# Reshaping a minibinder against MraZ

Our target was MraZ, a transcriptional regulator from Eubacteriales. The site on it took in a helix near the end of the chain, where acidic and hydrophobic side chains lie together. Every structure and binding outcome here came from a model, and none was measured.

The target sequence: MAADFAGSFEHSLDSKGRVIIPVSLRDQLGEQFTIALNSENTALALYPLEKWEEIKARLSQVRSTDVKGMMYVRYIMGNAYTGNVMDAQGRILLPQKLRSKVGLARELVFVGMNDHIEIWDASRYQAQEQEAEMDFADLLAHMEERY

The starting binder, with 76 residues and three helices: SPELTEEQRERFERHARHFEELKRLIMERMGDEELYREVQGFKEAFLRALEEGQYDMANYIYRQFVKQSREKIMSQ

Folding the sequences together gives this model.
């Protein structure tokens, strides 16, 4: 049966870059999983093995001549850390490179996303983050003023 | 498209219009054919992603479109 992740859970990153996975999410995550960036570059994603294989299969459909599509493939695949396992206490190590890319500080929020988990910086999760549509509106206003 | 919510569908339709809106302003206000073609390339990739059911990729392409367009038009 496919994973069914739900809920939000607050946990803290320790000094070594580890965080406890919420108990209710552990069984469905499985023995091995992938840590990657989400599609919006706003959070980390934890993918169970089955979901990760599905993602790879979909990415393999992108033609090598599709320059913009290949940018996305590199973004996902180039930032993926596969073969992760929890330690005996249910902790995982979050790679520092990934933590930097999505701005994780000490306080984190795990969010169940049906078939995967997201890990957000707590402040960013709680705050209204700027959307690409707001940035686009700002660009249009700039053009109308300047040109 | 199967699996899209009404909100997602409306968002994608809005995003598709944003490419055309920027292309129009680029030609009307800047006359920059090279930038116009670059935005068209983003639009084509975005629509192809939608047609293939690659919705996360479509979202990523839109974000890159906005980011790169801002870099070329607003920042130095």

## D56->Q and Q64->M

We began in the binder's third helix, where D56 rested on the target's S39 and Q64 on its M71. With D56->Q and Q64->M, predicted binding held steady. Q56 still met S39 while M64 found no lasting partner, so the M71 contact seemed dispensable.

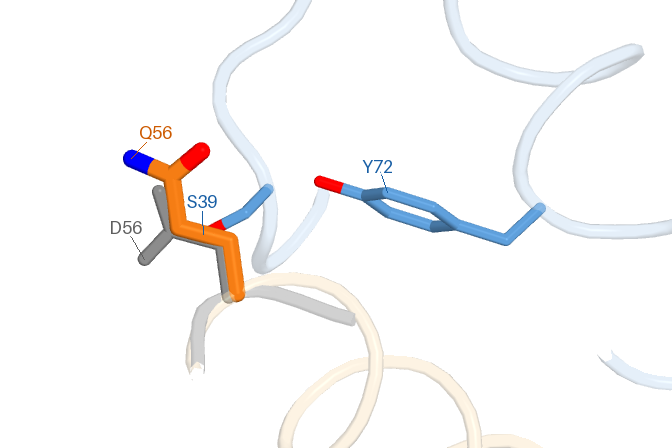
D56->Q near target S39 and Y72, with the old side chain gray, the new one orange and target residues blue. Only one of the repeated predictions is pictured each time, with dashes for its possible hydrogen bonds; the text goes by what most predictions agree on, which may be fewer bonds.

## E21->F, A45->Q and Y62->M

Binder E21, A45 and Y62 lay against target L140, K68 and A132, respectively. Following E21->F, A45->Q and Y62->M, the modelled complex was less stable. The binder could not be placed reliably, leaving no contacts to tell us why.

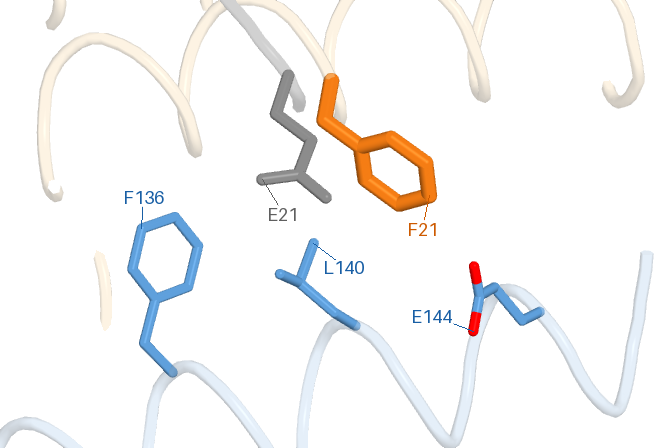
E21->F near target F136, L140 and E144.

## I61->K and R70->P

Binder I61 had no regular partner, but R70 leaned on target D135 and L139, hydrogen-bonded to the D135 backbone and paired with D138. Were the binder to take on I61->K and R70->P, we saw, the predicted result would be a large loss of binding. No credible pose emerged. Proline disrupts helices, though the new lysine may also have hurt.

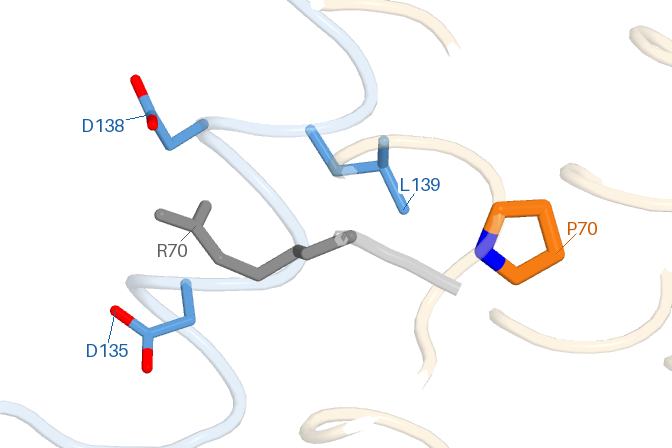
R70->P overlaid on the earlier pose, near target D135, D138 and L139.

## Y60->V and I61->D

Next to I61, binder Y60 nestled against target M71, Y72 and Y75. Given Y60->V and I61->D, the model expected greatly diminished binding. The pose was again uncertain. Valine offers less surface than tyrosine, and a charge at 61 may have disturbed the binder's own packing.

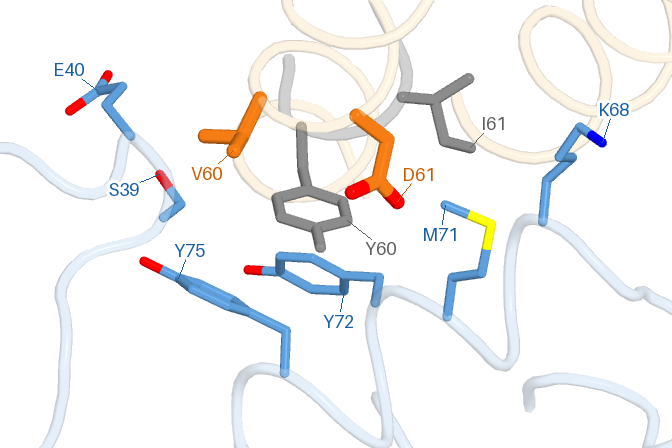
Y60->V and I61->D overlaid on the earlier pose, near target M71, Y72 and Y75.

## R48->K and R70->M

Binder R48 formed a salt bridge with target D66, as R70 did with D138. For R48->K and R70->M, the predicted binding verdict was neutral. K48 only grazed D66, and M70 kept just the packing against D135 and L139. Apparently neither salt bridge was essential.

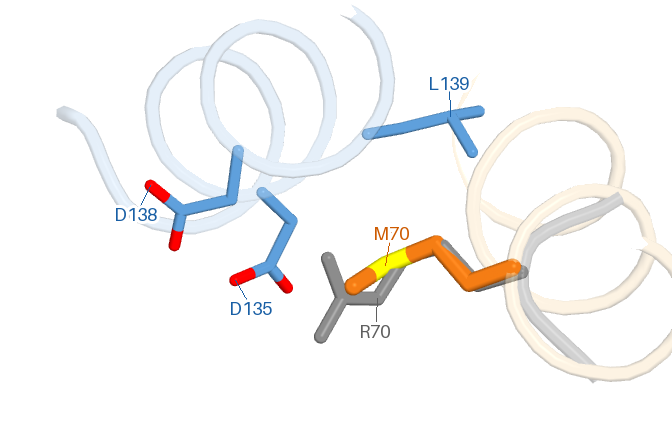
R70->M near target D135, D138 and L139.

## D56->H and R70->I

Still in the starting design, D56 touched target S39, and R70 spanned D135, D138 and L139. With D56->H and R70->I, binding rose, per the model, making this the best design so far.

The binder shifted on the target. H56 settled against target G7, S8 and V111 and hydrogen-bonded to S8 and Y125. I70 stayed on D135 and L139, and binder R63 reached Q128. Histidine's ring, which can both pack and hydrogen-bond, plausibly suited this partly polar patch, although neither substitution was tested alone.

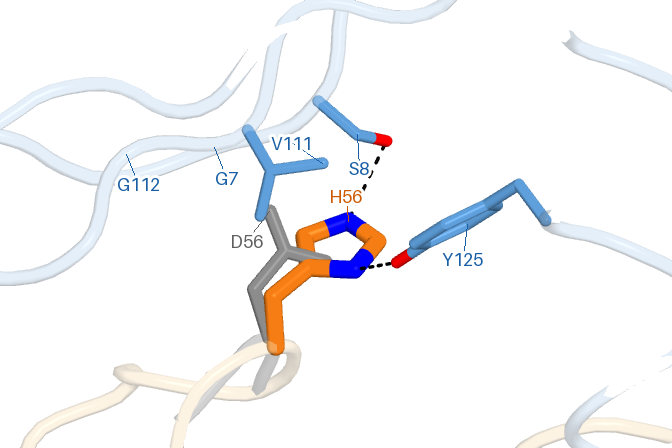
D56->H, with the old binder overlaid on the new pose, near target G7, S8, V111 and Y125.

## L25->Q and I70->L

In that design, binder L25 covered target M143, and I70 lay on D135 and L139. Following L25->Q and I70->L, the predicted complex was far less stable. No dependable pose remained. A polar amide against methionine seems the likelier culprit, but the change of shape at 70 could also have mattered.

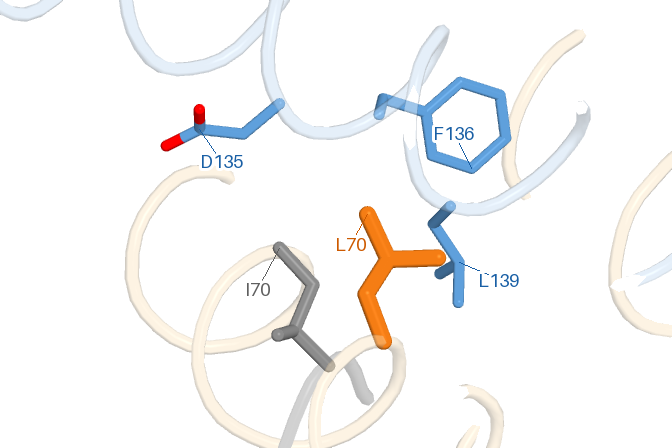
I70->L overlaid on the earlier pose, near target D135, F136 and L139.

## E21->R and R29->K

Along the binder's first helix, E21 touched target L140 and R29 touched Y147. Taking on E21->R and R29->K brought no real change in predicted binding. R21 still met L140, and K29 met Y147, adding a hydrogen bond to its backbone. Tolerance of the charge reversal suggested that position 21 mainly contributed its carbon stem.

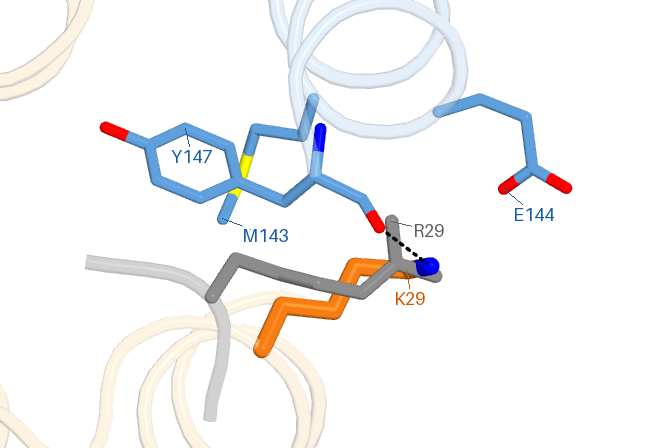
R29->K near target M143, E144 and Y147.

## Y60->F and I70->D

Since the shift, binder Y60 had rested on target M113, with I70 still on D135 and L139. Given Y60->F and I70->D, the model expected much weaker binding. It could not settle on a pose. Aspartate would probably be repelled by target D135 and D138, though losing the tyrosine hydroxyl may have contributed.

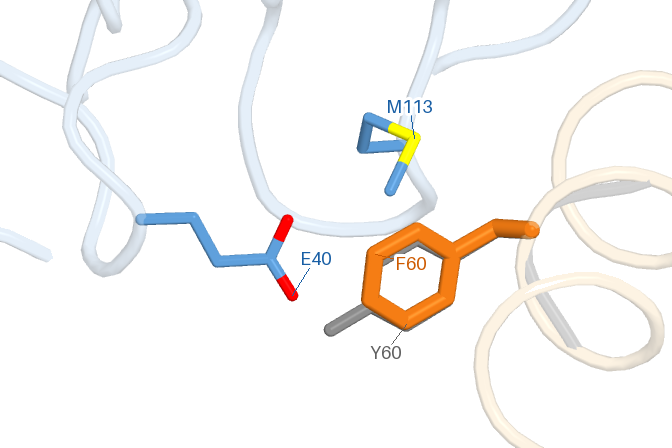
Y60->F overlaid on the earlier pose, near target E40 and M113.

## H15->Q and M74->R

Binder H15 pressed against and hydrogen-bonded to target E133, while M74 touched L139 and H142. For H15->Q and M74->R, the computed verdict was favorable, and this became the best design so far.

Q15 preserved the hydrogen bond, and R74 kept H142. Elsewhere, binder R63 gained a salt bridge to target E40, and the backbone of binder Q76 hydrogen-bonded to R146. Extra positive charge may have suited this acidic surface, but the two substitutions could not be separated.

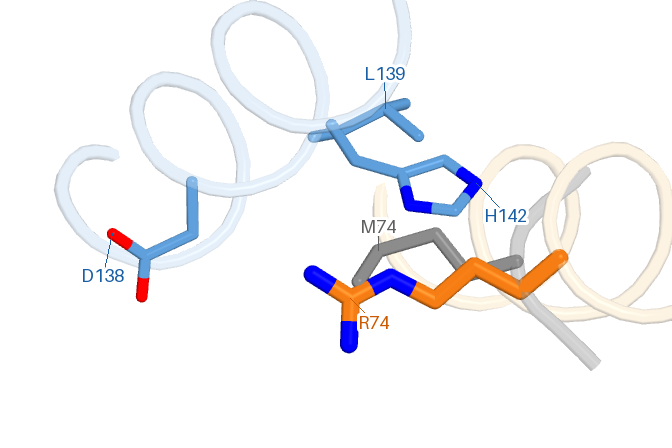
M74->R near target D138, L139 and H142.

## R11->Q, H18->Y and I70->F

Binder R11 made a salt bridge with target E129, H18 lay on E133 and F136, and I70 on D135 and L139. With R11->Q, H18->Y and I70->F, modelled binding dropped.

The pose moved. Q11 lost its partner, Y18 kept only F136, and F70 sat on L139 and H142. The binder picked up target K68 and R58, but its R14 and Q15 lost their bonds to E133, and its E21 left L140. Bulkier rings and a missing charge may together have loosened the first helix.

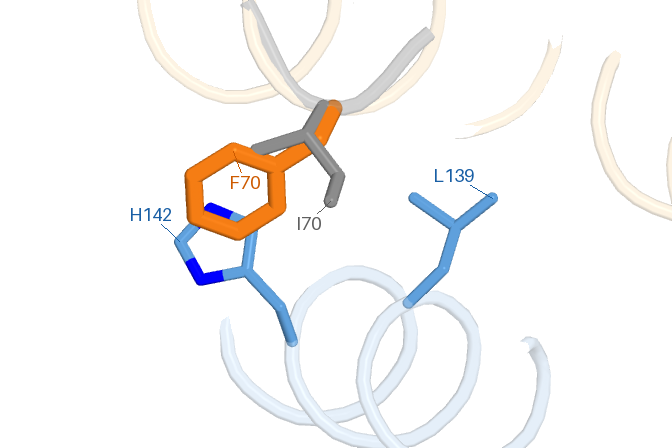
I70->F, with the old binder overlaid on the new pose, near target L139 and H142.

## Q54->R

In a binder loop, Q54 merely brushed target D4, F5, A6 and N114. Following Q54->R, the predicted complex was more stable, and we carried it forward. R54 formed a salt bridge with D4, lay against A6 and hydrogen-bonded to N114. This substitution came alone, so it earned the credit, probably through arginine's reach and charge.

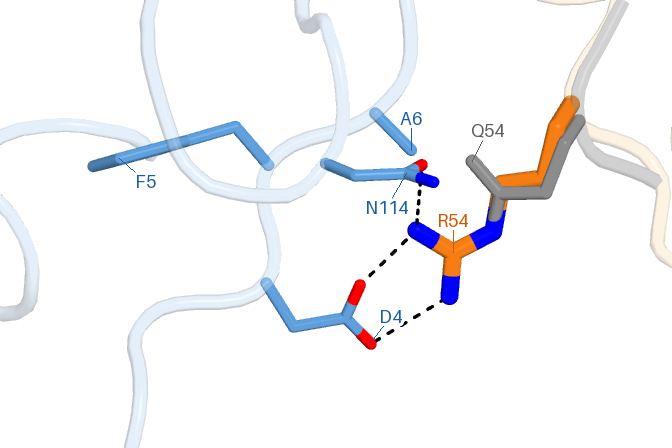
Q54->R near target D4, F5, A6 and N114.

## K23->G, R29->K and R37->Q

Binder K23 and R37 had no persistent target contacts. R29 by now paired with target E144, lay on Y147 and hydrogen-bonded to its backbone. Taking on K23->G, R29->K and R37->Q improved predicted binding, giving a new best design so far.

K29 kept only the Y147 packing, G23 and Q37 stayed off the interface, and binder R11 gained packing against target E129. These contacts did not readily explain the gain.

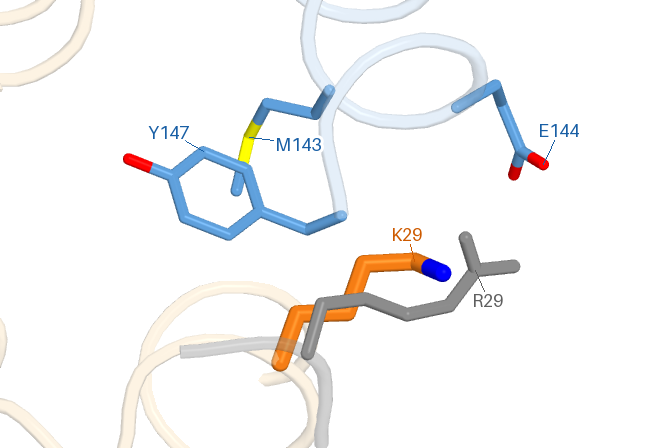
R29->K near target M143, E144 and Y147.

## Q64->N

Binder Q64 now hydrogen-bonded to target E40. Given Q64->N, the model expected sharply diminished binding, so glutamine stayed. Yet N64 kept that bond. Binder R63 gained a hydrogen bond to target Q128, and R11 lost its packing on E129, hardly enough to account for the drop. Asparagine is less at home in helices than glutamine or the methionine tolerated earlier, which may have mattered.

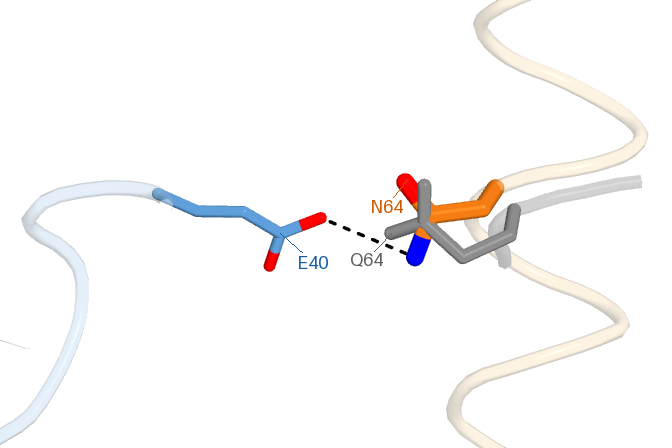
Q64->N beside target E40.

## Q15->F and R54->H

Binder Q15 touched and hydrogen-bonded to target E133, and R54 held D4, A6 and N114. For Q15->F and R54->H, the predicted verdict was strongly unfavorable.

F15 lay on E129 and E133 without hydrogen bonding, and H54 engaged nothing consistently. Binder M57 left target M113 and N114, R63 replaced R11 in the salt bridge to E129, and H56 bonded to the G7 backbone. Both substitutions removed polar links to acidic residues, so either could have been costly.

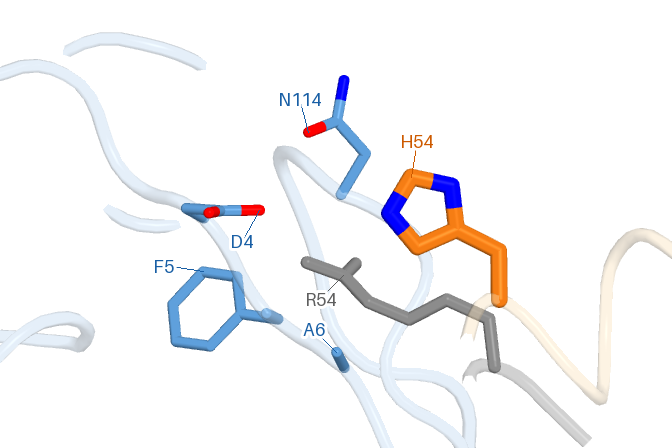
R54->H near target D4, F5, A6 and N114.

## Y62->E

Binder Y62 lay across target A132 and E133. With Y62->E, binding fell steeply, per the model. E62 retained only A132. Binder R11 traded its E129 salt bridge for one with E133 and a bond to the E129 backbone, while H18 reached L140. Most likely, a carboxylate was a poor replacement for a broad ring beside the target's glutamates.

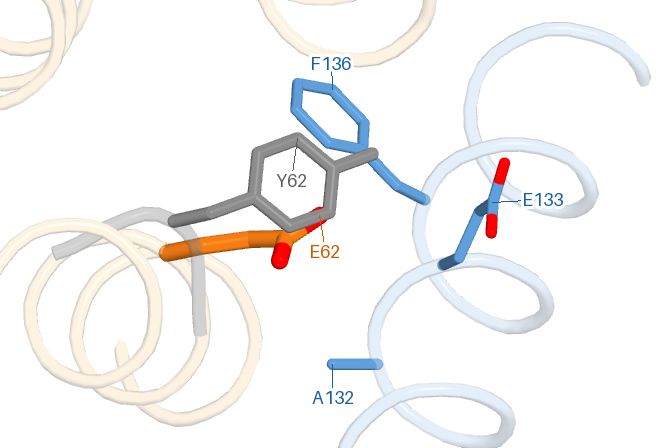
Y62->E near target A132, E133 and F136.

## What MraZ wants from a binder

The best design overall carried H15->Q, K23->G, R29->K, R37->Q, Q54->R, D56->H, R70->I and M74->R. Its predicted binding was far better than the starting design's, and its interface was modelled with confidence.

The final sequence: SPELTEEQRERFERQARHFEELGRLIMEKMGDEELYQEVQGFKEAFLRALEEGRYHMANYIYRQFVKQSIEKIRSQ

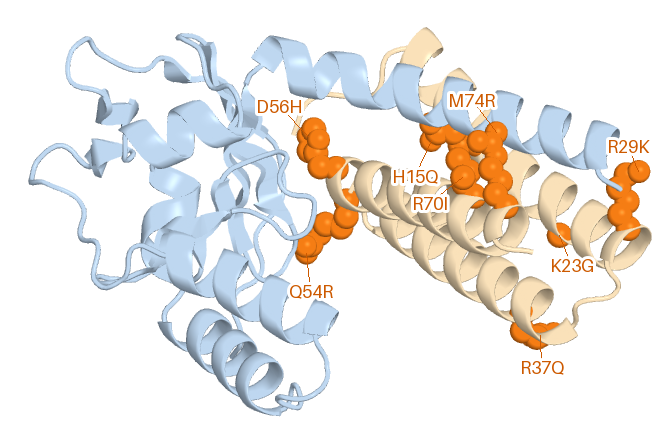
The final complex, with the target pale blue, the binder pale orange and side chains changed from the start as orange spheres.

The predictions favored a hydrophobic face, with binder L22, L25, M30, F65, V66, I70 and I73 covering target F136, L139, M143 and Y147. Around it, they favored positive charges and hydrogen-bond donors facing the target's acids: binder R11 at E129, R14 and Q15 at E133, and R63 and Q64 at E40. In the shifted pose, binder R54 reached target D4, H56 bonded to S8 and Y125, and M57 and Y60 covered M113.

Single substitutions gave the firmest evidence, favoring arginine over glutamine at binder position 54, tyrosine over glutamate at 62, and glutamine over asparagine at 64. More tentatively, since these came in combinations, the predictions argued against proline or aspartate at 70, a charge at 61, a polar residue at 25, and the loss of hydrogen bonding at 15.